Mutating a nanobody against a Methyltransf_FA domain protein

The target was the Methyltransf_FA domain-containing protein from Macrostomum lignano.

Target sequence: MGCSPSRNVSQYIEVIASKSPDYLCRSTEVKHSVGVLFDVKGFSDAVISLCGPQEMVDYEATIGAFGNSRCLLRSTLDPEVVAHSNTPSLLNQTDYRQMWLTWRQCQLCLGDGPRAGLSKYELLSLPIAAVQSASGAAEAYRPFCLKVSCPTAGSRVCFRNPRLLFEGDI

Starting nanobody, numbered sequentially along the chain: QVQLVESGGGLVRTGGSLRLSCAASGSTGGPFMMKWYRQAPGLQREWIATILYDYSPQYASSVEGRFTGSRENEETVYLYLNNLEPEDTAVYYCEVYAEGENDGYWGQGTQVTVSS

Structure prediction before any mutation:
């Protein structure tokens, strides 16, 4: 199940996340994107992974960690840093919640609601390291693909209607 | 109000082992995250380990393979220090994050001294 472009707003796309990671979006457009808007439901826990070209996880957002009580942002590139925010009962098992994740301006930001990047609705953020180009110039981080999972045994969460965001969208 | 008790430090010879503990109790549930740091005299505090409830521990490269974190229960985390060297001599601190709160609490530290 691939990520829909914004022009596919009428097409229903749902990904049921389980312990084994699956693609939320594999489109070649991911490496040009600065975020994703999506719907999510479940209890605990919904994980979105930003993966590099070899599909190694670089950053993770966890929604509804610790029995649906908290959100986390983590980096495999700087494992000391764990961003976290108290968000009791954020996920709902029957109703989808619209959320967003952005990776622009050297920040990974997780937020709530339909307007990605709006600081009023940002739940937490984490610094992103700049990437060095072949010429040595600093470049903005861009993931190769987006994966989702639900690591808690016996639990699952549903992601729906992922939409990639680009610099002009925010 | 989280109350924090660190223990387990002491004097040990090179190659020896110690078990540090960080016990947190308070008005909210047990901690969801505990971090270990150390600070040798005249140096900056160094992150060494993070213990997240239900997730794998993470370690600084300087201690990976020698130090192991584990959770005893909802309130207590251990840090096992193995193959200790004189360079591991430091005051070891834990920082704990309790459910319902965003700020961490620091302990007073426990001294580890490794003699040649």
């Amino acid at each position: 199940m691939g990520c829909s472009p914004s022009r596919n707003v009428s097409q229903y796309i749902e990904v049921i996340a389980s312990k084994s990671p699956d693609y939320l979006c594999r489109s070649t457009e991911v490496k040009h994107s600065v975020g994703v808007l999506f719907d999510v439901k479940g209890f605990s826990d919904a994980v979105i992974s930003l993966c590099g070209p070899q599909e190694m996880v670089d950053y993770e957002a966890t929604i509804g960690a610790f029995g649906n009580s908290r959100c986390l942002l983590r980096s495999t590139l700087d494992p000391e840093v764990v961003a976290h925010s108290n968000t009791p009962s954020l996920l709902n098992q029957t109703d989808y919640r619209q959320m967003w994740l952005t990776w622009r301006q050297c920040q990974l930001c997780l937020g709530d609601g339909p307007r990605a990047g709006l600081s009023k609705y940002e739940l937490l953020s984490l610094p992103i390291a700049a990437v060095q180009s072949a010429s040595g110039a600093a470049e903005a981080y861009r993931p190769f693909c987006l994966k989702v999972s639900c690591p808690t045994a016996g639990s699952r969460v549903c992601f729906r209607n992922p939409r990639l965001l680009f610099e002009g969208d925010i | 109000q989280v109350q924090l008790v660190e223990s387990g430090g002491g004097l040990v010879r090179t190659g020896g082992s110690l078990r540090l503990s960080c016990a947190a109790s308070g008005s909210t549930g047990g901690p969801f995250m505990m971090k270990w740091y150390r600070q040798a005299p005249g140096l900056q505090r160094e992150w060494i380990a993070t213990i997240l409830y239900d997730y794998s521990p993470q370690y600084a490269s300087s201690v990976e393979g020698r130090f192991t974190g584990s959770r005893e229960n909802e309130e207590t985390v251990y840090l096992y220090l193995n193959n200790l060297e004189p360079e591991d001599t430091a005051v070891y601190y834990c920082e704990v994050y309790a459910e319902g709160e965003n700020d961490g609490y620091w302990g007073q530290g426990t001294q580890v001294t490794v003699s040649s």

All structures and effects described here were computed rather than measured, and remain unverified predictions.

With Tyr55 to Arg in place, predicted binding fell sharply from that of the starting nanobody, which was the initial parent sequence. Tyr55, in the binder's CDR2, had hydrogen bonded to the target's Asp45 and rested against Phe66 and Arg74. The mutant could not be placed reliably on the target. Arginine might suit Asp45, but it probably paid for losing the ring and bringing a positive charge near Arg74.

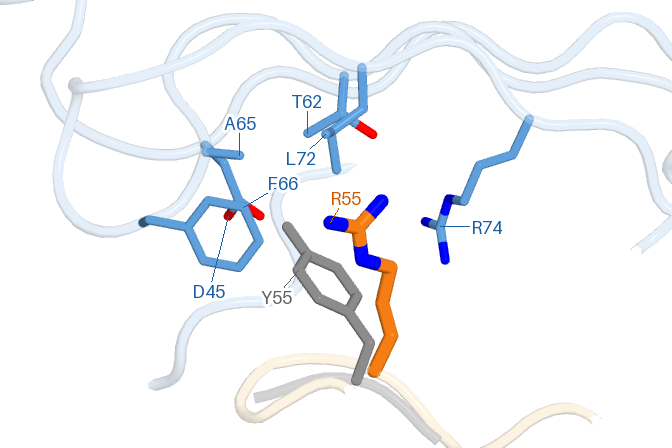
Tyr55 to Arg, overlaid on the parent's pose near target Asp45, Phe66 and Arg74, with the old side chain gray, the new one orange and target residues blue. Only one of the repeated predictions is pictured each time, with dashes for its possible hydrogen bonds; the text counts only contacts that most of the models share.

On the matter of Phe32 to Glu, modelled binding suffered badly. This CDR1 ring had lain against the target's Phe66, Arg70 and His84, and no dependable pose emerged without it. A negative charge might seem a good partner for Arg70, but glutamate offers no flat, hydrophobic face for those side chains to lie on.

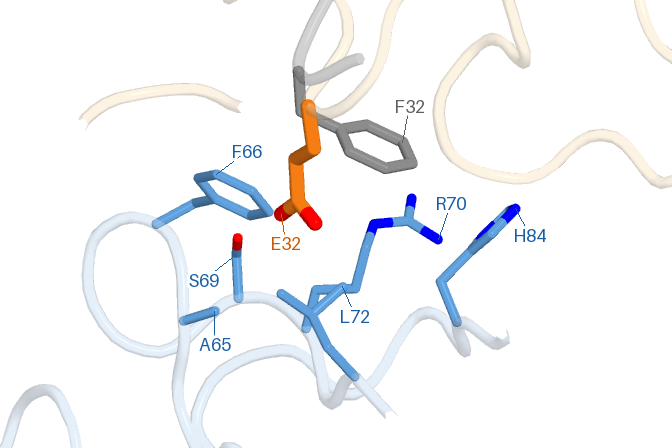
Phe32 to Glu, overlaid on the parent's pose beside target Phe66, Arg70 and His84.

The next change was Phe32 to Tyr, and the binder's predicted hold became far looser. Tyrosine kept the ring and added only a hydroxyl, yet the model found no convincing arrangement. The space among the target's Phe66, Arg70 and His84 may accommodate a polar tip poorly.

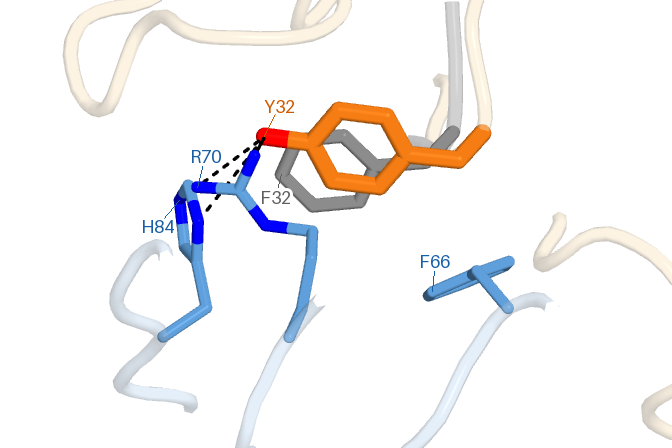
Phe32 to Tyr, with target Phe66, Arg70 and His84.

Leu52 to Val was expected to make the binder far inferior to the parent sequence. The CDR2 leucine had nestled against the target's Phe66 and Arg74, whereas the valine design had no trustworthy pose. Valine is also hydrophobic, but it is shorter and branches nearer the backbone, so it may have failed to reach them.

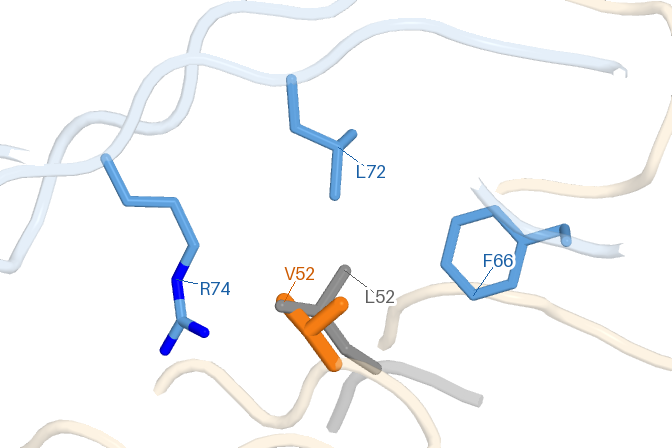
Leu52 to Val, with target Phe66, Leu72 and Arg74.

A design combining Tyr55 to Ile with Glu101 to Gln was set against the parent sequence, and its computed binding was inferior. Ile55 only grazed the target's Leu72 and Arg74, giving up the hydrogen bond to Asp45 and the packing on Phe66. In CDR3, Gln101 kept the hydrogen bond to the target's Arg70, which used the binder's backbone and so needed no particular side chain. The contacts pointed toward position 55, though neither mutation was tested alone.

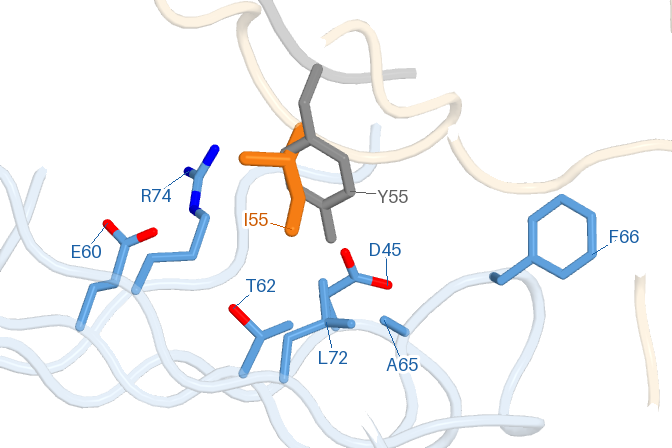
Tyr55 to Ile, with target Asp45, Phe66, Leu72 and Arg74.

The predicted outcome for Phe32 to Ile together with Gly100 to Ser was a heavy loss. Isoleucine removed the aromatic face that had met the target's Phe66, Arg70 and His84. Serine added a side chain where CDR3 had only brushed Arg70 and Asn86, and may have restricted the loop. With no reliable pose, the two effects could not be separated.

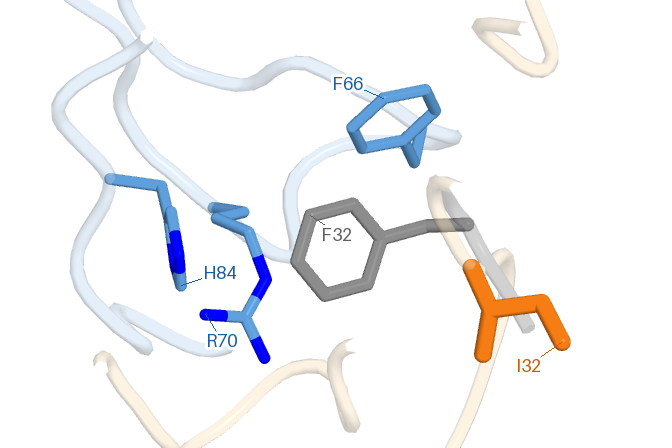
Phe32 to Ile, overlaid on the parent's pose beside target Phe66, Arg70 and His84.

With Phe32 to Leu and Asn102 to Asp in place, modelled binding dropped steeply. Asn102, in CDR3, had hydrogen bonded to the target's Arg70 and to the backbone of Asn86. Aspartate has nearly the same shape but lacks the amide's hydrogen bond donor, while leucine lacks the ring of Phe32. Either could have contributed, and the complex was too uncertain to tell.

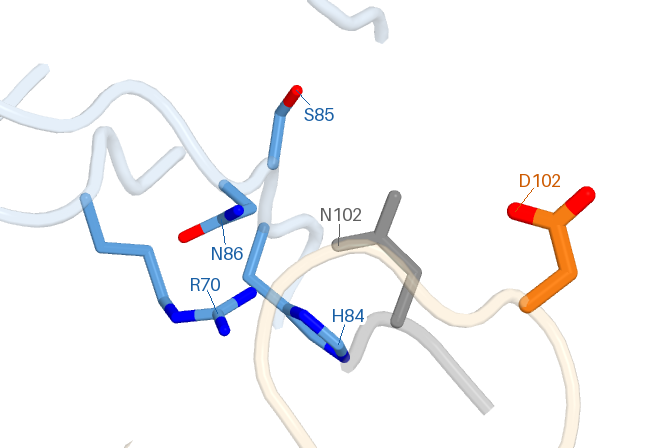
Asn102 to Asp, overlaid on the parent's pose near target Arg70, His84 and Asn86.

When Gly30 to Met was paired with Met34 to Thr, predicted binding improved. Neither CDR1 position touched the target consistently before or after, so direct contacts did not explain the gain. The mutations flanked the binder's Phe32 and Met33 and may have changed how the loop presented them. Both were carried forward into the new parent sequence.

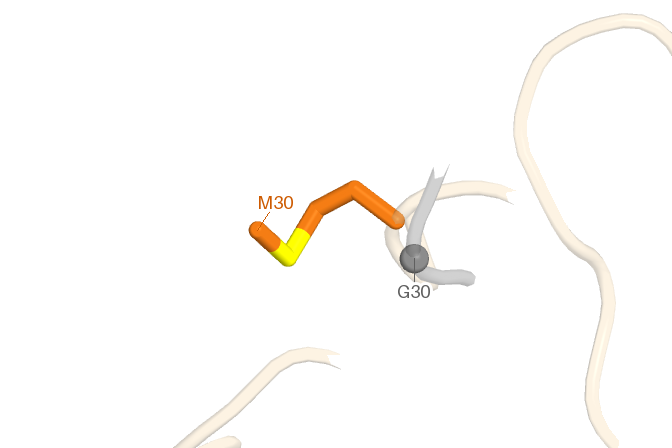
Gly30 to Met, with no target residue close enough to draw.

The changes Leu52 to Ile and Tyr97 to Arg left the binder's computed hold far looser. Leu52 had sat against the target's Phe66 and Arg74, and Tyr97, in CDR3, against His84. The new design had no credible pose. Isoleucine branches near the backbone as valine does, and arginine exchanged a ring for a flexible, charged chain, so both were plausible causes.

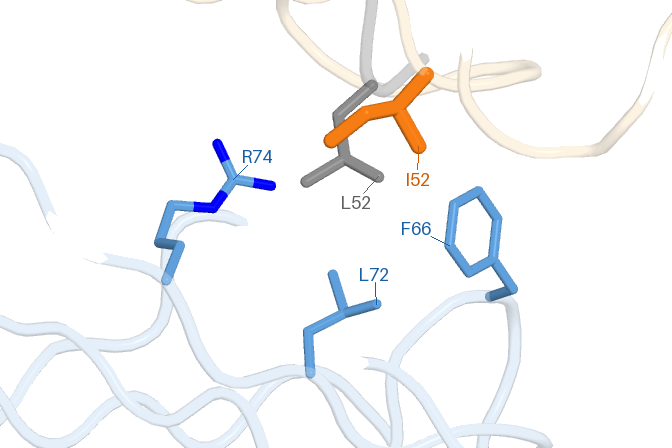
Leu52 to Ile, with target Phe66, Leu72 and Arg74.

In terms of predicted binding, Met33 to Gln with Tyr97 to Trp made the binder much inferior to the parent sequence. Met33 had leaned on the target's Val82, a hydrophobic partner that a polar amide would probably suit less well. Tryptophan kept an aromatic ring for His84 but added bulk. The model could not settle on a pose, leaving each mutation's share unknown.

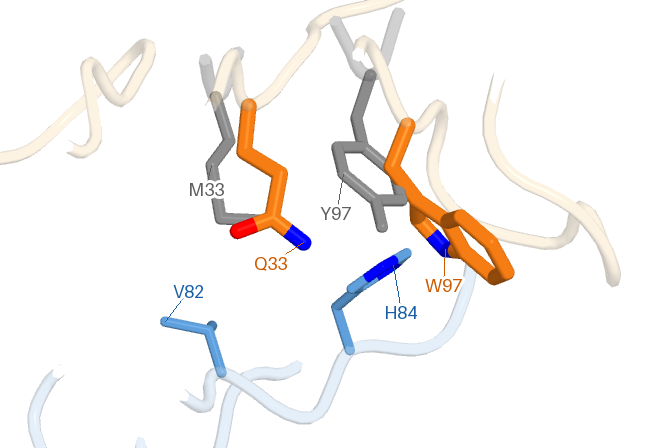
Met33 to Gln and Tyr97 to Trp, overlaid on the parent's pose beside target Val82 and His84.

A design carrying Phe32 to Tyr and Ser56 to Gln was compared with the parent sequence, and its modelled binding was weaker. Tyr32 still packed on the target's Phe66 and Arg70, and hydrogen bonded to Arg70 and His84. Gln56, in CDR2, just reached Arg74, where serine had made no lasting contact. The binder's Met33 gained packing on His84, but its Lys35 lost a hydrogen bond to the backbone of Glu80, and Leu52 came off Phe66. The new hydrogen bonds may have come at the expense of the surrounding fit.

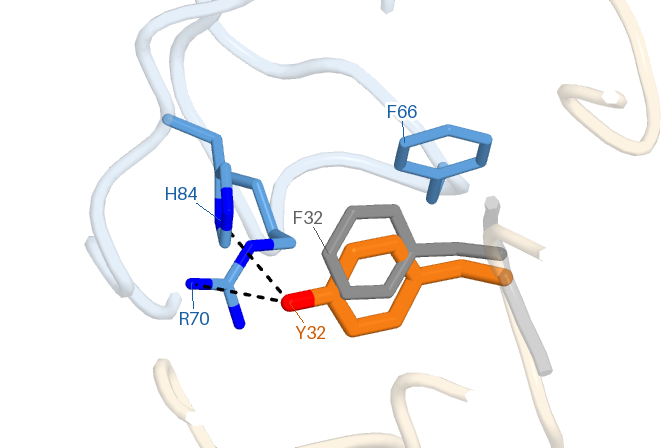
Phe32 to Tyr in the design that also carried Ser56 to Gln, with target Phe66, Arg70 and His84.

The computed outcome for Tyr55 to Arg, now tried on the updated parent sequence, was a loss. Arg55 formed a salt bridge with the target's Asp45, but gave up tyrosine's packing on Ala65 and Phe66 and lay against the like-charged Arg74. Nearby, the binder's Tyr53 picked up Asp45 and Ala65, and Phe32 reached Leu72, while Leu52 lost Phe66 and Asn102 lost its hydrogen bond to Arg70. The salt bridge apparently could not offset the lost contacts and the probable repulsion.

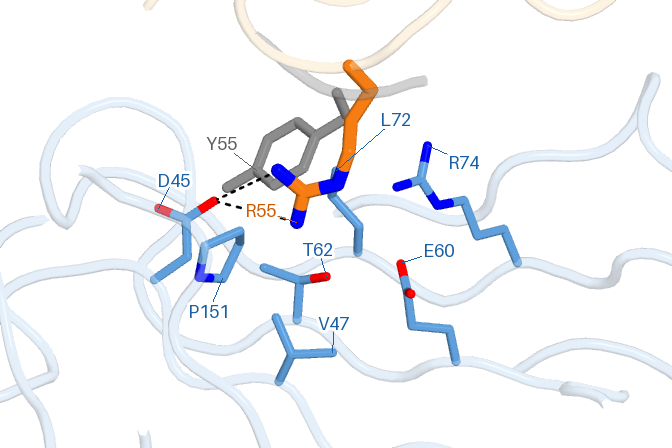
Tyr55 to Arg, with target Asp45, Glu60, Leu72 and Arg74.

With Asp103 to Gly in place, predicted binding fell. Neither residue at this CDR3 position made a persistent contact with the target, although the binder's Leu52 lost its packing on Phe66. Glycine may have loosened the loop next to Asn102, but the contacts gave no clear explanation.

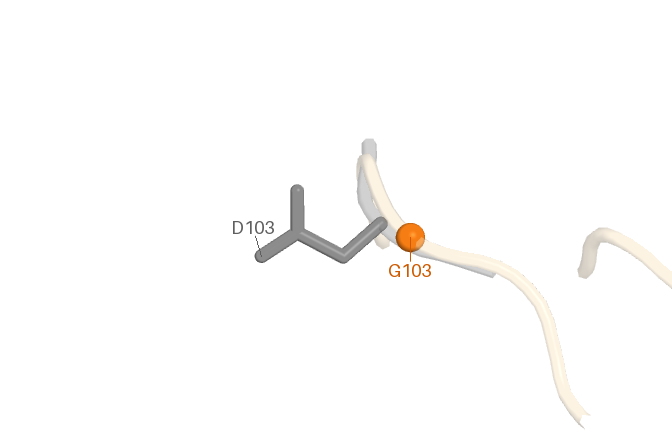
Asp103 to Gly, with no target residue close enough to draw.

As for Met33 to Trp combined with Glu99 to Asp, modelled binding suffered severely. A large, rigid ring replaced the pliable methionine beside the target's Val82 and may have crowded it. The other mutation shortened a CDR3 side chain that had only skimmed Arg70. No reliable pose remained to show which mattered more.

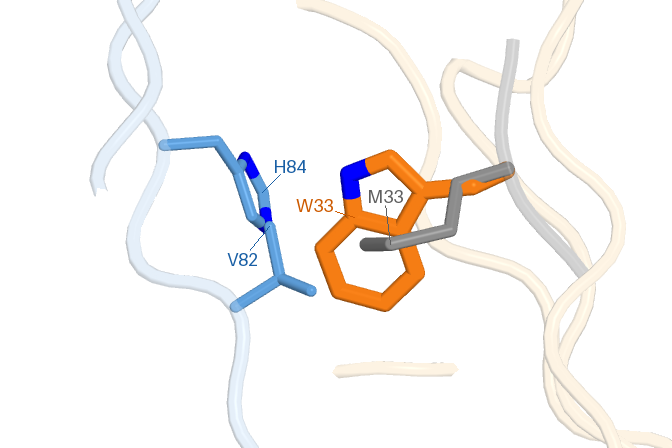
Met33 to Trp, overlaid on the parent's pose beside target Val82 and His84.

The next change was Pro31 to Ile, and the binder's predicted hold became tighter. Neither proline nor isoleucine kept a steady contact with the target, so any explanation had to be indirect. Removing proline's backbone constraint may have let CDR1 seat the neighboring Phe32 more comfortably. Ile31 joined Met30 and Thr34 in the parent sequence.

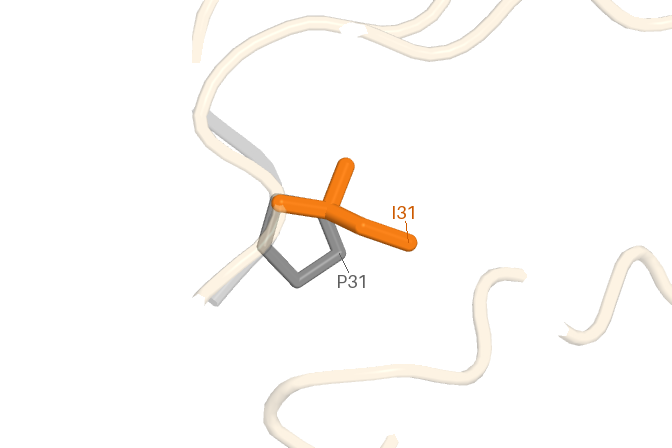
Pro31 to Ile, with no target residue close enough to draw.

Phe32 to Asp with Ala98 to Gly was expected to leave the binder far inferior to the parent sequence. Aspartate put a short, charged group where the ring had met the target's Phe66, Arg70 and His84, and glycine removed a CDR3 methyl group that scarcely touched Arg70. The design could not be positioned with confidence. That echoed the glutamate result at position 32, though the glycine may also have contributed.

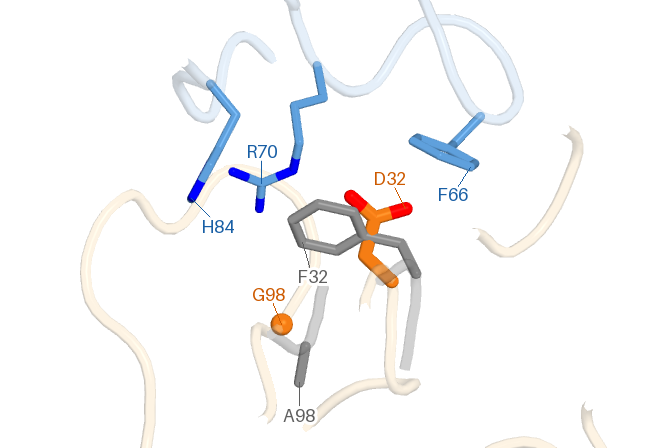
Phe32 to Asp and Ala98 to Gly, overlaid on the parent's pose beside target Phe66, Arg70 and His84.

A design with Tyr53 to His and Asn102 to Thr was set against the parent sequence, and its computed binding was much poorer. His53, in CDR2, packed on the target's Phe66, which tyrosine had only brushed in this parent. However, Thr102 lost the hydrogen bonds to Arg70 and the Asn86 backbone and merely grazed His84, while the binder's Leu52 came away from Phe66 and Leu72. Threonine was probably too short to stand in for the amide, though His53 may also have disturbed its neighbor Leu52.

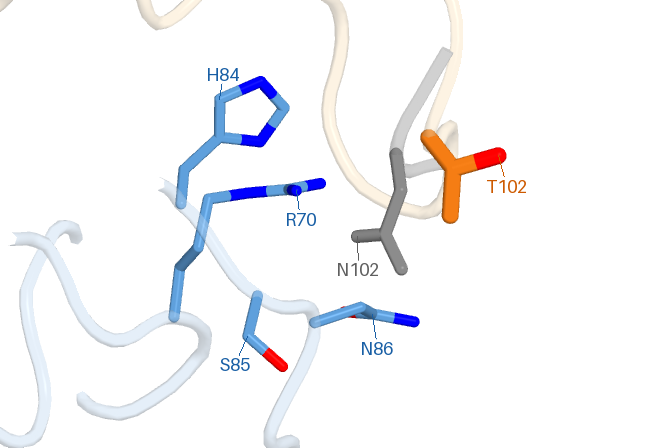
Asn102 to Thr, with target Arg70, His84 and Asn86.

The predicted outcome for Lys35 to His was a large loss. Lys35, at the end of CDR1, had hydrogen bonded to the backbone of the target's Glu80, in a loop. Histidine made only faint contact with that residue. Its shorter, stiffer and usually neutral side chain probably could not replace lysine's long reach and charged tip.

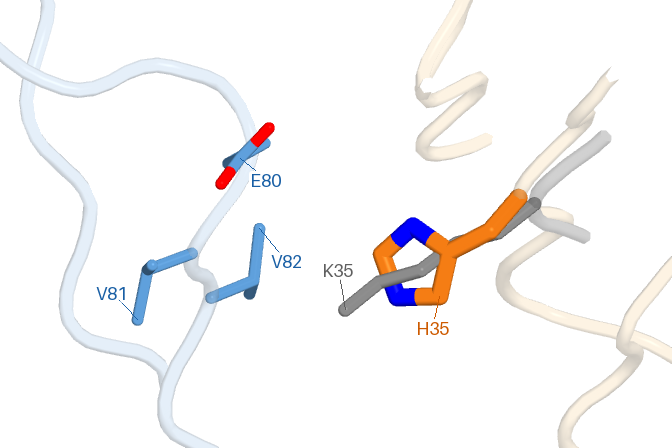
Lys35 to His, with target Glu80, Val81 and Val82.

The best design overall carried Gly30 to Met, Pro31 to Ile and Met34 to Thr. Its predicted binding was far better than that of the starting nanobody, with moderate confidence in the modelled interface.

Final sequence: QVQLVESGGGLVRTGGSLRLSCAASGSTGMIFMTKWYRQAPGLQREWIATILYDYSPQYASSVEGRFTGSRENEETVYLYLNNLEPEDTAVYYCEVYAEGENDGYWGQGTQVTVSS

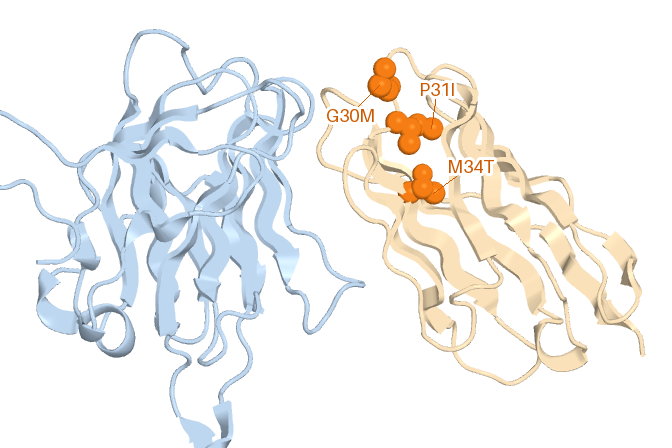
The final complex, with the target pale blue, the binder pale orange and the side chains that differ from the start as orange spheres.

For this target, the predictions favored a binder that covered Phe66 and its neighbors with well-fitted nonpolar surfaces. That meant phenylalanine at position 32 against the target's Phe66, Arg70 and His84, and leucine at 52 against Phe66, Leu72 and Arg74. Tyrosine at 55 supplied both a ring for Ala65 and Phe66 and a hydrogen bond to Asp45. Lysine at 35 reached the target's Glu80 backbone, asparagine at 102 linked Arg70 with the Asn86 backbone, and the backbone of binder residue 101 also held Arg70.

The binder's Met33, on Val82 and His84, and Tyr97, on His84, looked worth keeping, although they and Asn102 were only changed alongside other mutations. Its framework Trp47, on Pro79 and Glu80, and Gln58, on Pro79, completed the interface and went untested.

The predictions disfavored charge or even an added hydroxyl at binder position 32, a shorter branched side chain at 52, arginine at 55, histidine at 35 and glycine at 103. They favored keeping the contacting side chains and adjusting the CDR1 residues around them, with isoleucine at 31 and the pairing of methionine at 30 with threonine at 34.